Mutations in a nanobody designed against an HPt domain

The target was an HPt domain-containing protein from an Acidobacteriota bacterium.

Target sequence: MRGRKTLDAQALLATVDGDKEFLRRLVDLFFESCPGYLSEMRDSIARGHREGFCKAAHALKGGLGALHADASFDPALQMERIGREGNLAEAGQLQTVLEQELELLRPALTDLAERGAG

Starting nanobody, numbered sequentially like the target: QVQLQESGGGSVQPGGSLTLSCAASGYTDNIFADGWFRQAPGKENEGVAAILASTGTSTYADSVKGRFTISRDNAKDTVYLRMNSLKPEDTAIYYCASLIYDEDTPKSYLYWGQGTQVTVSS

Backbone model:
């Protein structure tokens, strides 16, 4: 099983029935929302605000799941688990990993939305 | 499991306004995002606007930015497209679409409405 793909392009295209215009809107919508989620998570780590952290991590994970972005989804899921039961002080390094994966995800999604999987 | 019904289309003069509605019914709890799309005769589908159900975060195509506004009433599971300063180029069949994401399965599903005609002519 390959759980570390930046993007499962075939699964995402199947989700949108191959509609590139819907895909383009979905990609734009995701990246419009990301800075708010990341900022809320980062601020919540600094302030120990568990509830705000959990909500932001859950929302980001959901978006990554809907996009079939496995490599970014995994650290987002771990962030959500830390928010529920873990030590928020330990989340900083994992958020750095998540942000690095999101930087790889952006060109992958943009390329798919412009050219399709072919 | 989700049905979408557009309404509010019609004919207006250039510079006029219309508001489209898209009512969702069925298993609507997992709607992740909605969008408005349009298809003019002889043209491909164009994505006009999209909105996140959870936060109301919205995006627009450059061709409509500043003139169109997408919004969502979560209590009614209804998405709106308010169209101002309409131009003949906006003439098209307008469709709404909703992406459902069930995190438990996990699976995603895309649903489309049947379309509503908007005509802008003098």
């Amino acid at each position: 099983m390959r759980g570390r793909k930046t993007l499962d392009a075939q699964a995402l295209l199947a989700t949108v029935d191959g509609d590139k215009e819907f895909l383009r809107r979905l990609v734009d919508l995701f990246f419009e929302s990301c800075p708010g989620y990341l900022s809320e998570m980062r601020d919540s780590i600094a302030r120990g605000h568990r509830e705000g952290f959990c909500k932001a991590a859950h929302a980001l994970k959901g978006g990554l799941g809907a996009l079939h972005a496995d490599a970014s989804f995994d650290p987002a899921l771990q962030m959500e688990r830390i928010g529920r039961e873990g030590n928020l002080a330990e989340a900083g390094q994992l958020q750095t990993v998540l942000e690095q994966e999101l930087e790889l995800l952006r060109p992958a999604l943009t390329d798919l939305a412009e050219r399709g999987a072919g | 499991q989700v049905q979408l019904q557009e309404s509010g289309g019609g004919s207006v003069q250039p510079g006029g306004s219309l508001t489209l509605s898209c009512a969702a019914s069925g298993y609507t709890d997992n709607i992740f995002a909605d969008g408005w799309f349009r298809q003019a005769p002889g043209k491909e589908n164009e994505g006009v606007a999209a909105i996140l159900a959870s936060t109301g975060t919205s995006t627009y195509a450059d061709s409509v930015k500043g003139r169109f506004t997408i919004s969502r009433d979560n209590a009614k599971d209804t998405v709106y497209l308010r169209m101002n300063s309409l131009k003949p180029e906006d003439t098209a069949i307008y469709y709404c679409a909703s992406l459902i994401y069930d995190e438990d399965t996990p699976k995603s599903y895309l649903y489309w409405g049947q379309g509503t005609q908007v005509t802008v002519s003098s």

All structures and outcomes reported here were predicted by computation, and none was measured.

The first mutant was p.Phe32Tyr + p.Ile51Tyr + p.Leu99Gln + p.Tyr101Arg. In the parent, the best design so far, Phe32 touched target Leu26, Gly63 and Ala66, Ile51 grazed Leu29, Leu99 met Phe22 and Leu26, and Tyr101 covered Gly62, Gly65 and Ala66. Predicted affinity declined sharply. No reliable pose emerged, possibly because added polarity and charge suited this largely nonpolar surface poorly.

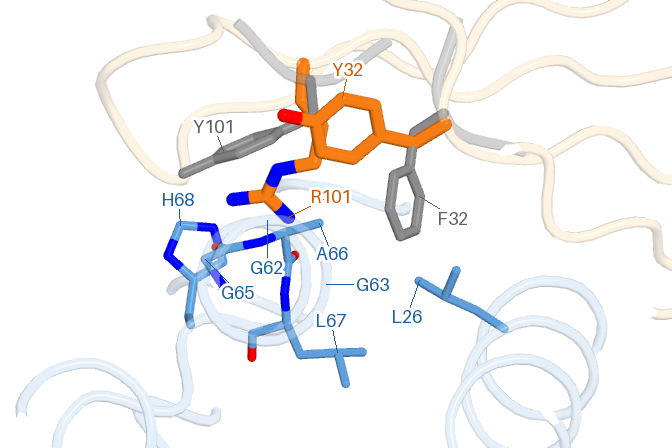
Mutations p.Tyr101Arg + p.Phe32Tyr on the parent's pose near target Leu26, Gly62 and Ala66, with old side chains gray, new ones orange and target residues blue. Only one of the repeated predictions is pictured each time, with dashes for its possible hydrogen bonds; the text follows the consensus of the predictions, so the two can differ.

In p.Ala50Thr + p.Thr59Val + p.Leu99Gln + p.Leu110Thr, the mutations replaced Ala50 (on target Arg25 and Leu29), Thr59 (Asp28, Leu29, Glu32), Leu99 and Leu110 (Val16, Phe22). Contact was expected to weaken greatly. Gln99 and Thr110 formed hydrogen bonds to the target backbone, but both left Phe22, and the bonds probably could not repay that lost hydrophobic burial.

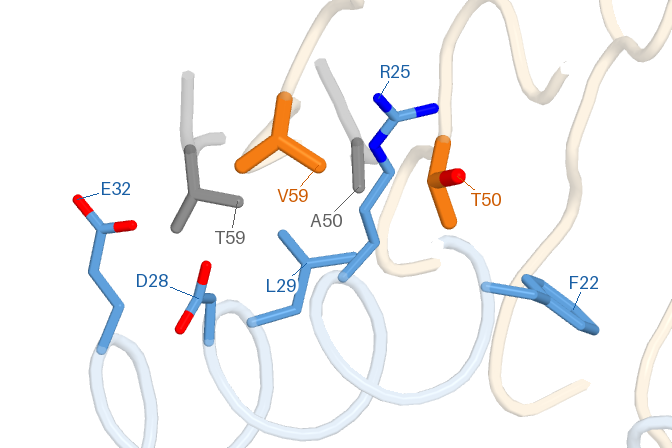
Mutations p.Thr59Val + p.Ala50Thr near target Arg25, Asp28 and Leu29.

Mutant p.Ala50Phe + p.Thr55Ile + p.Thr59His + p.Tyr101Gln altered Thr55, which skimmed target Tyr37, along with Ala50, Thr59 and Tyr101. It was predicted to bind far worse than the parent. Phe50 reached target Phe22 and His59 hydrogen-bonded to Arg25, but framework Phe37 lost target Glu21 and Arg25. Crowding at position 50 or losing the ring at 101 may have contributed.

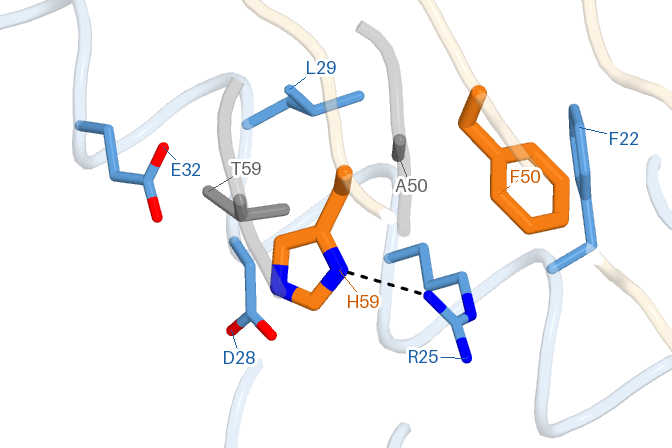
Mutations p.Thr59His + p.Ala50Phe near target Phe22, Arg25 and Leu29.

The set p.Ser58Thr + p.Tyr101Trp + p.Glu103Asp changed Ser58, marginally touching target Leu29 and Glu32, Tyr101 on the glycine-rich patch, and Glu103, paired with Lys61. The modelled complex showed impaired binding. Asp103 kept the salt bridge and Trp101 added target Phe73, but binder Phe32 lost Leu26, perhaps displaced by the larger ring.

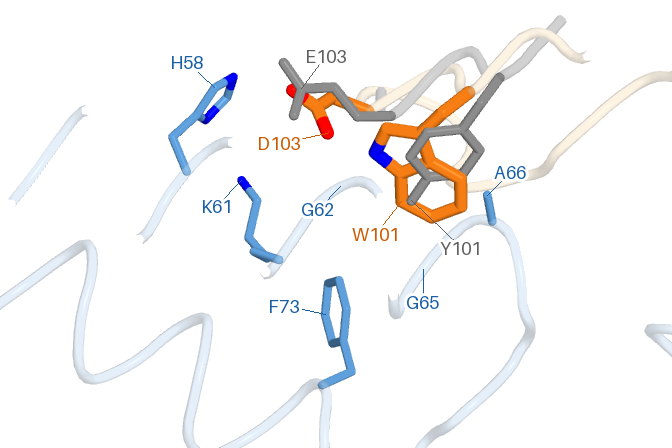
Mutations p.Tyr101Trp + p.Glu103Asp near target Lys61, Ala66 and Phe73.

Mutant p.Ala50Gly + p.Ile51Thr + p.Ser58Gly + p.Tyr101Trp trimmed three CDR2 residues bordering target Leu29 and enlarged Tyr101 over Gly62, Gly65 and Ala66. These mutations loosened the predicted grip. Trp101 again reached target Phe73, but Gly50 lost Arg25 and scarcely met Leu29, suggesting that this position needed a side chain.

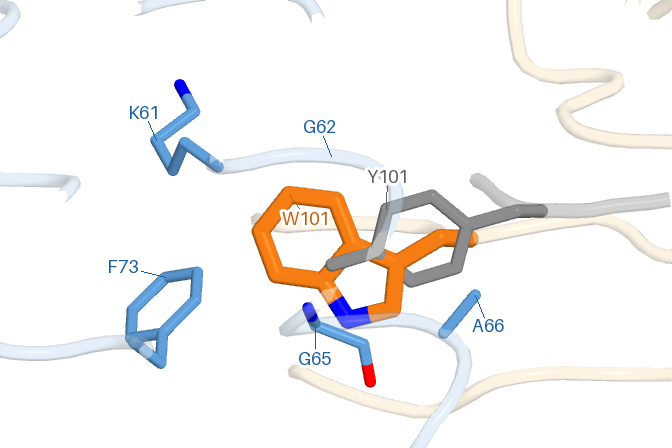
Mutation p.Tyr101Trp near target Gly62, Gly65, Ala66 and Phe73.

Next came p.Phe32Tyr + p.Ala33Phe + p.Ala50Val + p.Ala53Gly. Phe32 and Ala50 retained their starting contacts, Ala33 brushed target Leu26 and Leu29, and Ala53 had no steady partner. Predicted affinity improved, and this mutant became the parent. Tyr32 added target Gly62, Phe33 spanned Phe22, Arg25, Leu26 and Leu29, and Val50 remained on Arg25 and Leu29. Fuller nonpolar packing along that helix was a plausible cause, although no mutation was isolated.

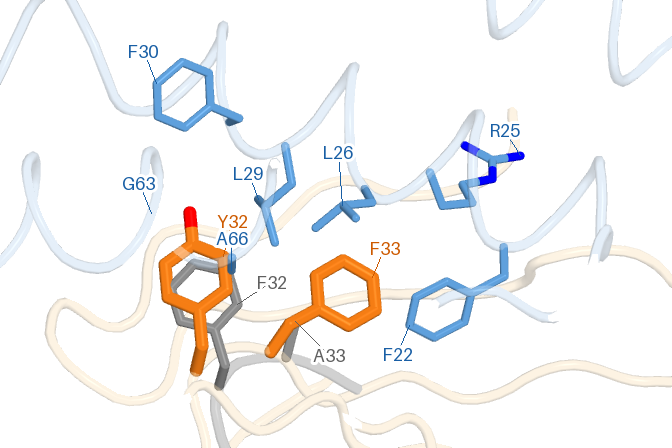
Mutations p.Phe32Tyr + p.Ala33Phe near target Phe22, Leu26, Leu29 and Ala66.

In p.Leu52Met + p.Thr57Glu + p.Tyr101Val + p.Tyr109Asn, the outgoing residues were Leu52 (on target Leu29), Thr57 (Leu29, Glu32, Ser33), Tyr101 (now Gly65, Ala66, Phe73) and Tyr109 (just reaching Thr15). Contact was expected to weaken. Glu57 made no stable contact, possibly repelled by target Glu32, and the smaller Val101 lost Gly65 and Phe73.

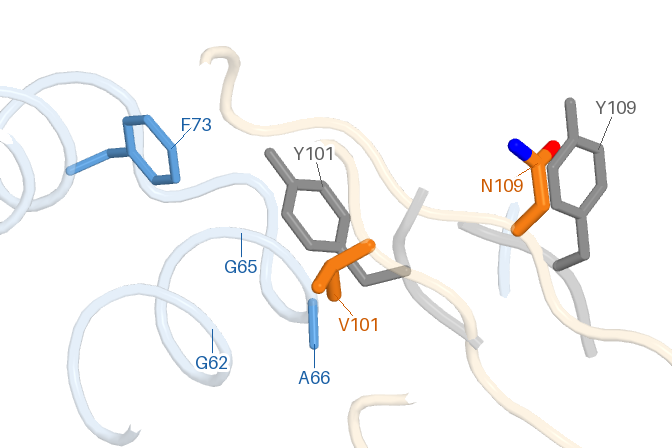
Mutations p.Tyr101Val + p.Tyr109Asn near target Gly65, Ala66 and Phe73.

Mutant p.Tyr32Phe + p.Phe33Ala + p.Thr57Leu + p.Pro106Arg reverted the two CDR1 residues on target Leu26 and replaced Thr57, beside Glu32 and Ser33, and Pro106, which lacked steady contacts. It was predicted to bind better than the parent and replaced it. Phe32 reached target Phe30, Leu57 lay against Glu32 and Ser33, and Val50 took up Phe22 as Ala33 withdrew. Arg106 sat near the like charge of target Arg4. The contacts explained the gain only partly, but the ring at 33 was evidently dispensable.

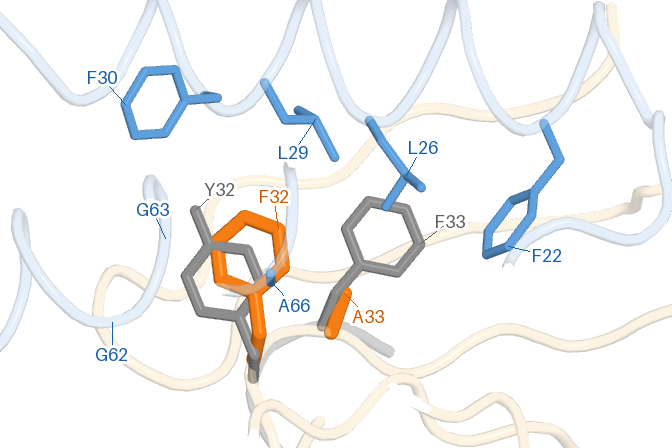
Mutations p.Tyr32Phe + p.Phe33Ala near target Leu26, Phe30, Gly63 and Ala66.

The combination p.Leu99Phe + p.Ser108Ile + p.Leu110Phe enlarged Leu99 (on target Leu26), Leu110 (Val16, Phe22) and Ser108, which hydrogen-bonded to Thr15, His68 and the Ala66 backbone. The modelled complex showed impaired binding. The pose changed, with Phe99 reaching target Phe30 and Phe110 moving to Arg25, Leu26 and Leu29 while keeping Phe22. Ile108 had no hydroxyl, so the added packing probably came at the cost of a polar anchor.

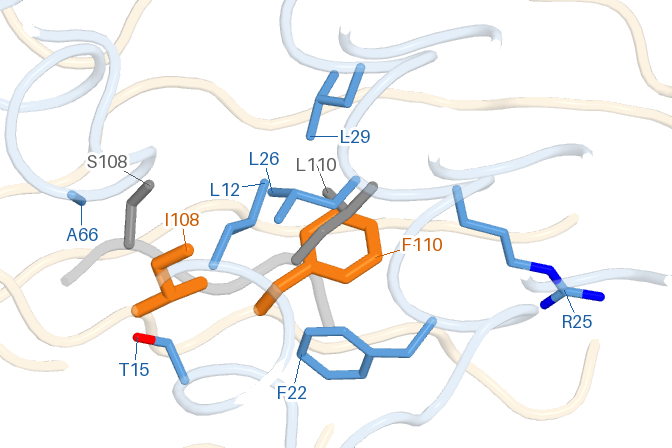
Mutations p.Ser108Ile + p.Leu110Phe near target Thr15, Phe22 and Leu26, with the parent laid onto the new pose.

Mutant p.Val50Asp + p.Ile51Thr + p.Leu99Phe changed Val50 (on target Phe22, Arg25 and Leu29), Ile51 (grazing Leu29) and Leu99 (Leu26). The predicted grip loosened. Asp50 formed a salt bridge with target Arg25 but gave up Phe22 and Leu29, probably a poor exchange. Phe99 spread to Thr15, Phe22 and Ala66, while binder Ser108 lost its bond to Thr15.

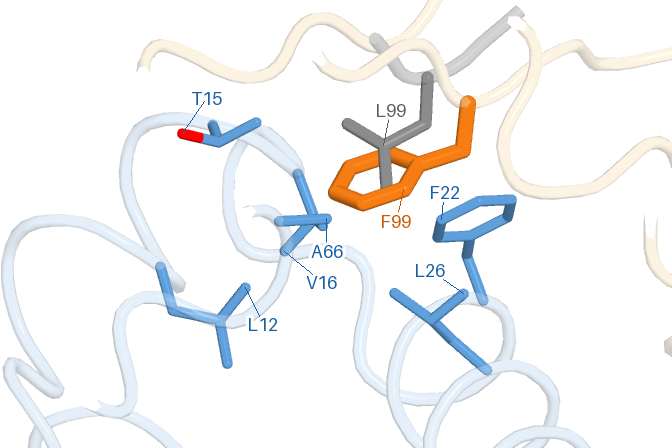
Mutation p.Leu99Phe near target Thr15, Phe22, Leu26 and Ala66.

In p.Leu52Met + p.Thr55His + p.Arg106Lys, the original residues lay on target Leu29, on Tyr37 and near Arg4, respectively. Predicted affinity declined steeply. Met52 added target Phe30, His55 hydrogen-bonded to Tyr37, and Lys106 had no steady partner. Binder Ser108 again lost its bond to Thr15, but the contacts did not account for so large a drop.

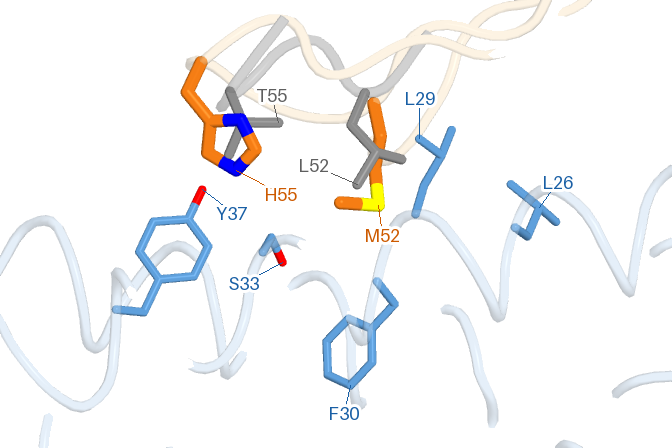
Mutations p.Leu52Met + p.Thr55His near target Leu29, Phe30 and Tyr37.

Mutant p.Phe32Thr + p.Leu57Asn + p.Ser58Asn + p.Tyr101Thr replaced Phe32 (on target Phe30, Gly63 and Ala66), Leu57 (Glu32, Ser33), Ser58 (barely on Leu29) and Tyr101 (Gly65, Ala66, Phe73). Contact was expected to weaken markedly. No dependable pose was found, plausibly because two threonines could not replace the rings covering the target's small helical residues.

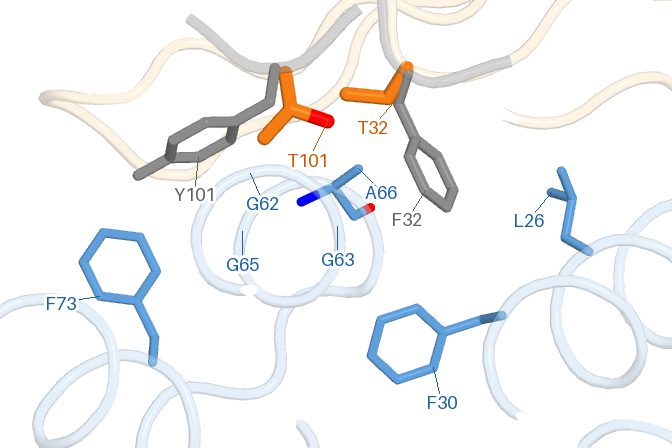
Mutations p.Tyr101Thr + p.Phe32Thr on the parent's pose near target Phe30, Gly63, Ala66 and Phe73.

The set p.Gly53Ala + p.Ile100Val + p.Tyr101Phe altered two residues without steady contacts and Tyr101, on target Gly65, Ala66 and Phe73. It was predicted to bind better than the parent and was carried forward. Phe101 kept the same partners, and Ala53 and Val100 gained none, leaving the improvement unexplained by contacts. Removing a hydroxyl from a nonpolar site or subtly reshaping the loops may have helped.

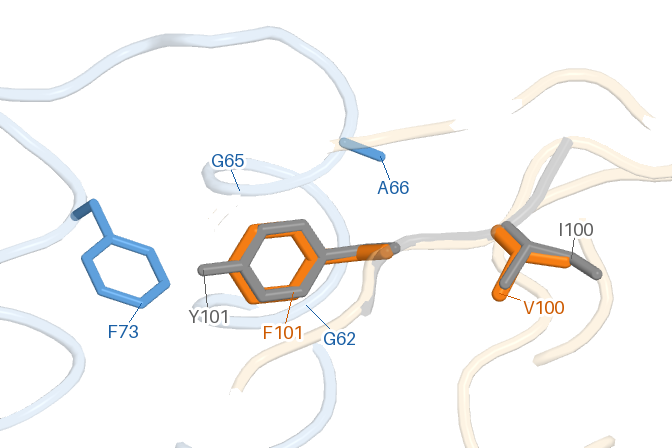
Mutations p.Tyr101Phe + p.Ile100Val near target Gly65, Ala66 and Phe73.

Mutant p.Leu52Gly + p.Leu99Asp + p.Glu103Tyr + p.Tyr109Asn removed the leucines on target Leu29 and Leu26, the glutamate paired with Lys61, and the tyrosine skimming Thr15. Modelled binding was severely impaired. The complex could not be placed with confidence; likely costs included the lost salt bridge and a charge facing target Leu26.

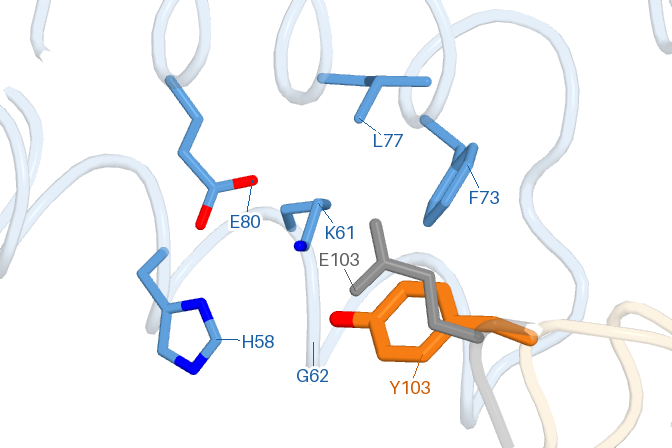
Mutation p.Glu103Tyr on the parent's pose near target Lys61, Leu77 and Glu80.

In p.Leu52Tyr + p.Glu103Asp + p.Ser108His + p.Leu110Val, the mutations affected Leu52 (on target Leu29), Glu103 (Lys61), Ser108 (Thr15, Ala66, His68) and Leu110 (Val16, Phe22). The predicted grip loosened drastically. Again no pose was reliable. Histidine may have been too large for the serine's site, although any of the four could have contributed.

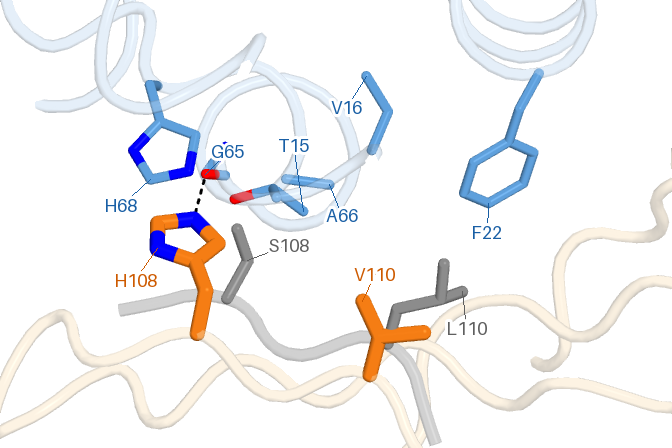
Mutations p.Ser108His + p.Leu110Val near target Thr15, Val16, Phe22 and His68.

Mutant p.Phe32Tyr + p.Arg106Ile + p.Tyr109Phe + p.Leu110Tyr changed Phe32 (on target Phe30, Gly63, Ala66 and Leu67), Tyr109 (near Thr15), Leu110 (Val16, Phe22) and Arg106, which in this parent lay on Phe73 and paired with Asp74. Predicted affinity declined sharply. Tyr32 exchanged target Phe30 and Leu67 for Leu26, Ile106 lost the salt bridge, and Tyr110 added a hydrogen bond to Asp19. Since Tyr32 had appeared in an earlier improvement, the lost charge pair or the combination was a likelier cause than tyrosine alone.

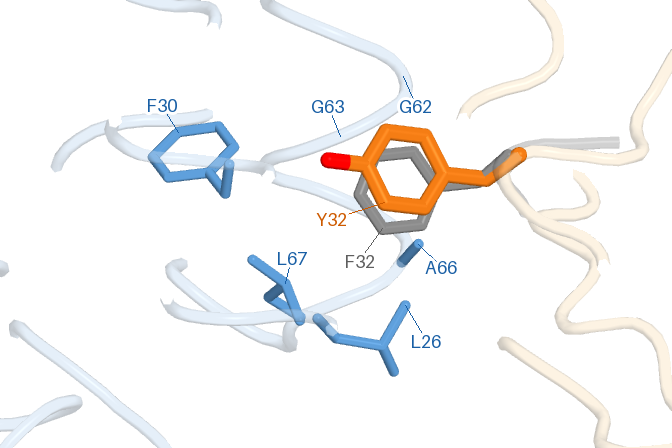
Mutation p.Phe32Tyr near target Leu26, Phe30, Ala66 and Leu67.

The best design overall was the p.Gly53Ala + p.Ile100Val + p.Tyr101Phe mutant, which differed from the start by p.Ala50Val + p.Thr57Leu + p.Ile100Val + p.Tyr101Phe + p.Pro106Arg. It was predicted to bind far better than the starting nanobody, with a confidently modelled interface.

Its sequence was: QVQLQESGGGSVQPGGSLTLSCAASGYTDNIFADGWFRQAPGKENEGVAVILASTGLSTYADSVKGRFTISRDNAKDTVYLRMNSLKPEDTAIYYCASLVFDEDTRKSYLYWGQGTQVTVSS

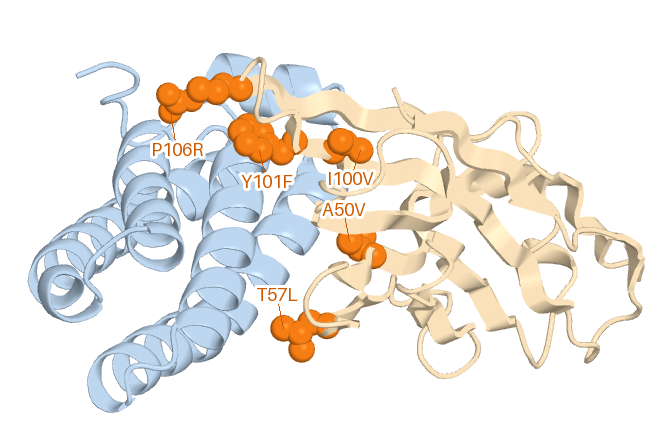
The whole final complex, with the target pale blue, the binder pale orange and side chains differing from the start as orange spheres.

Taken together, the predictions favored medium-sized nonpolar side chains against the target's Val16, Phe22, Leu26 and Leu29, supplied by binder Val50, Leu52, Leu99 and Leu110, with Leu57 farther along at target Glu32 and Ser33. They favored phenyl rings at binder positions 32 and 101, over target Gly63, Gly65 and Ala66 and against Phe30, Leu67 and Phe73. Polar anchors completed the preferred interface: Glu103 to target Lys61, Arg106 to Asp74, and the small Ser108 to Thr15, His68 and the Ala66 backbone. Because mutations came in groups, these individual roles remained inferences. The predictions disfavored mutants that put acids at 50, 57 or 99, replaced the leucines at 52, 99 or 110, enlarged Ser108, or used tryptophan or a nonaromatic residue at 101, even where new contacts formed.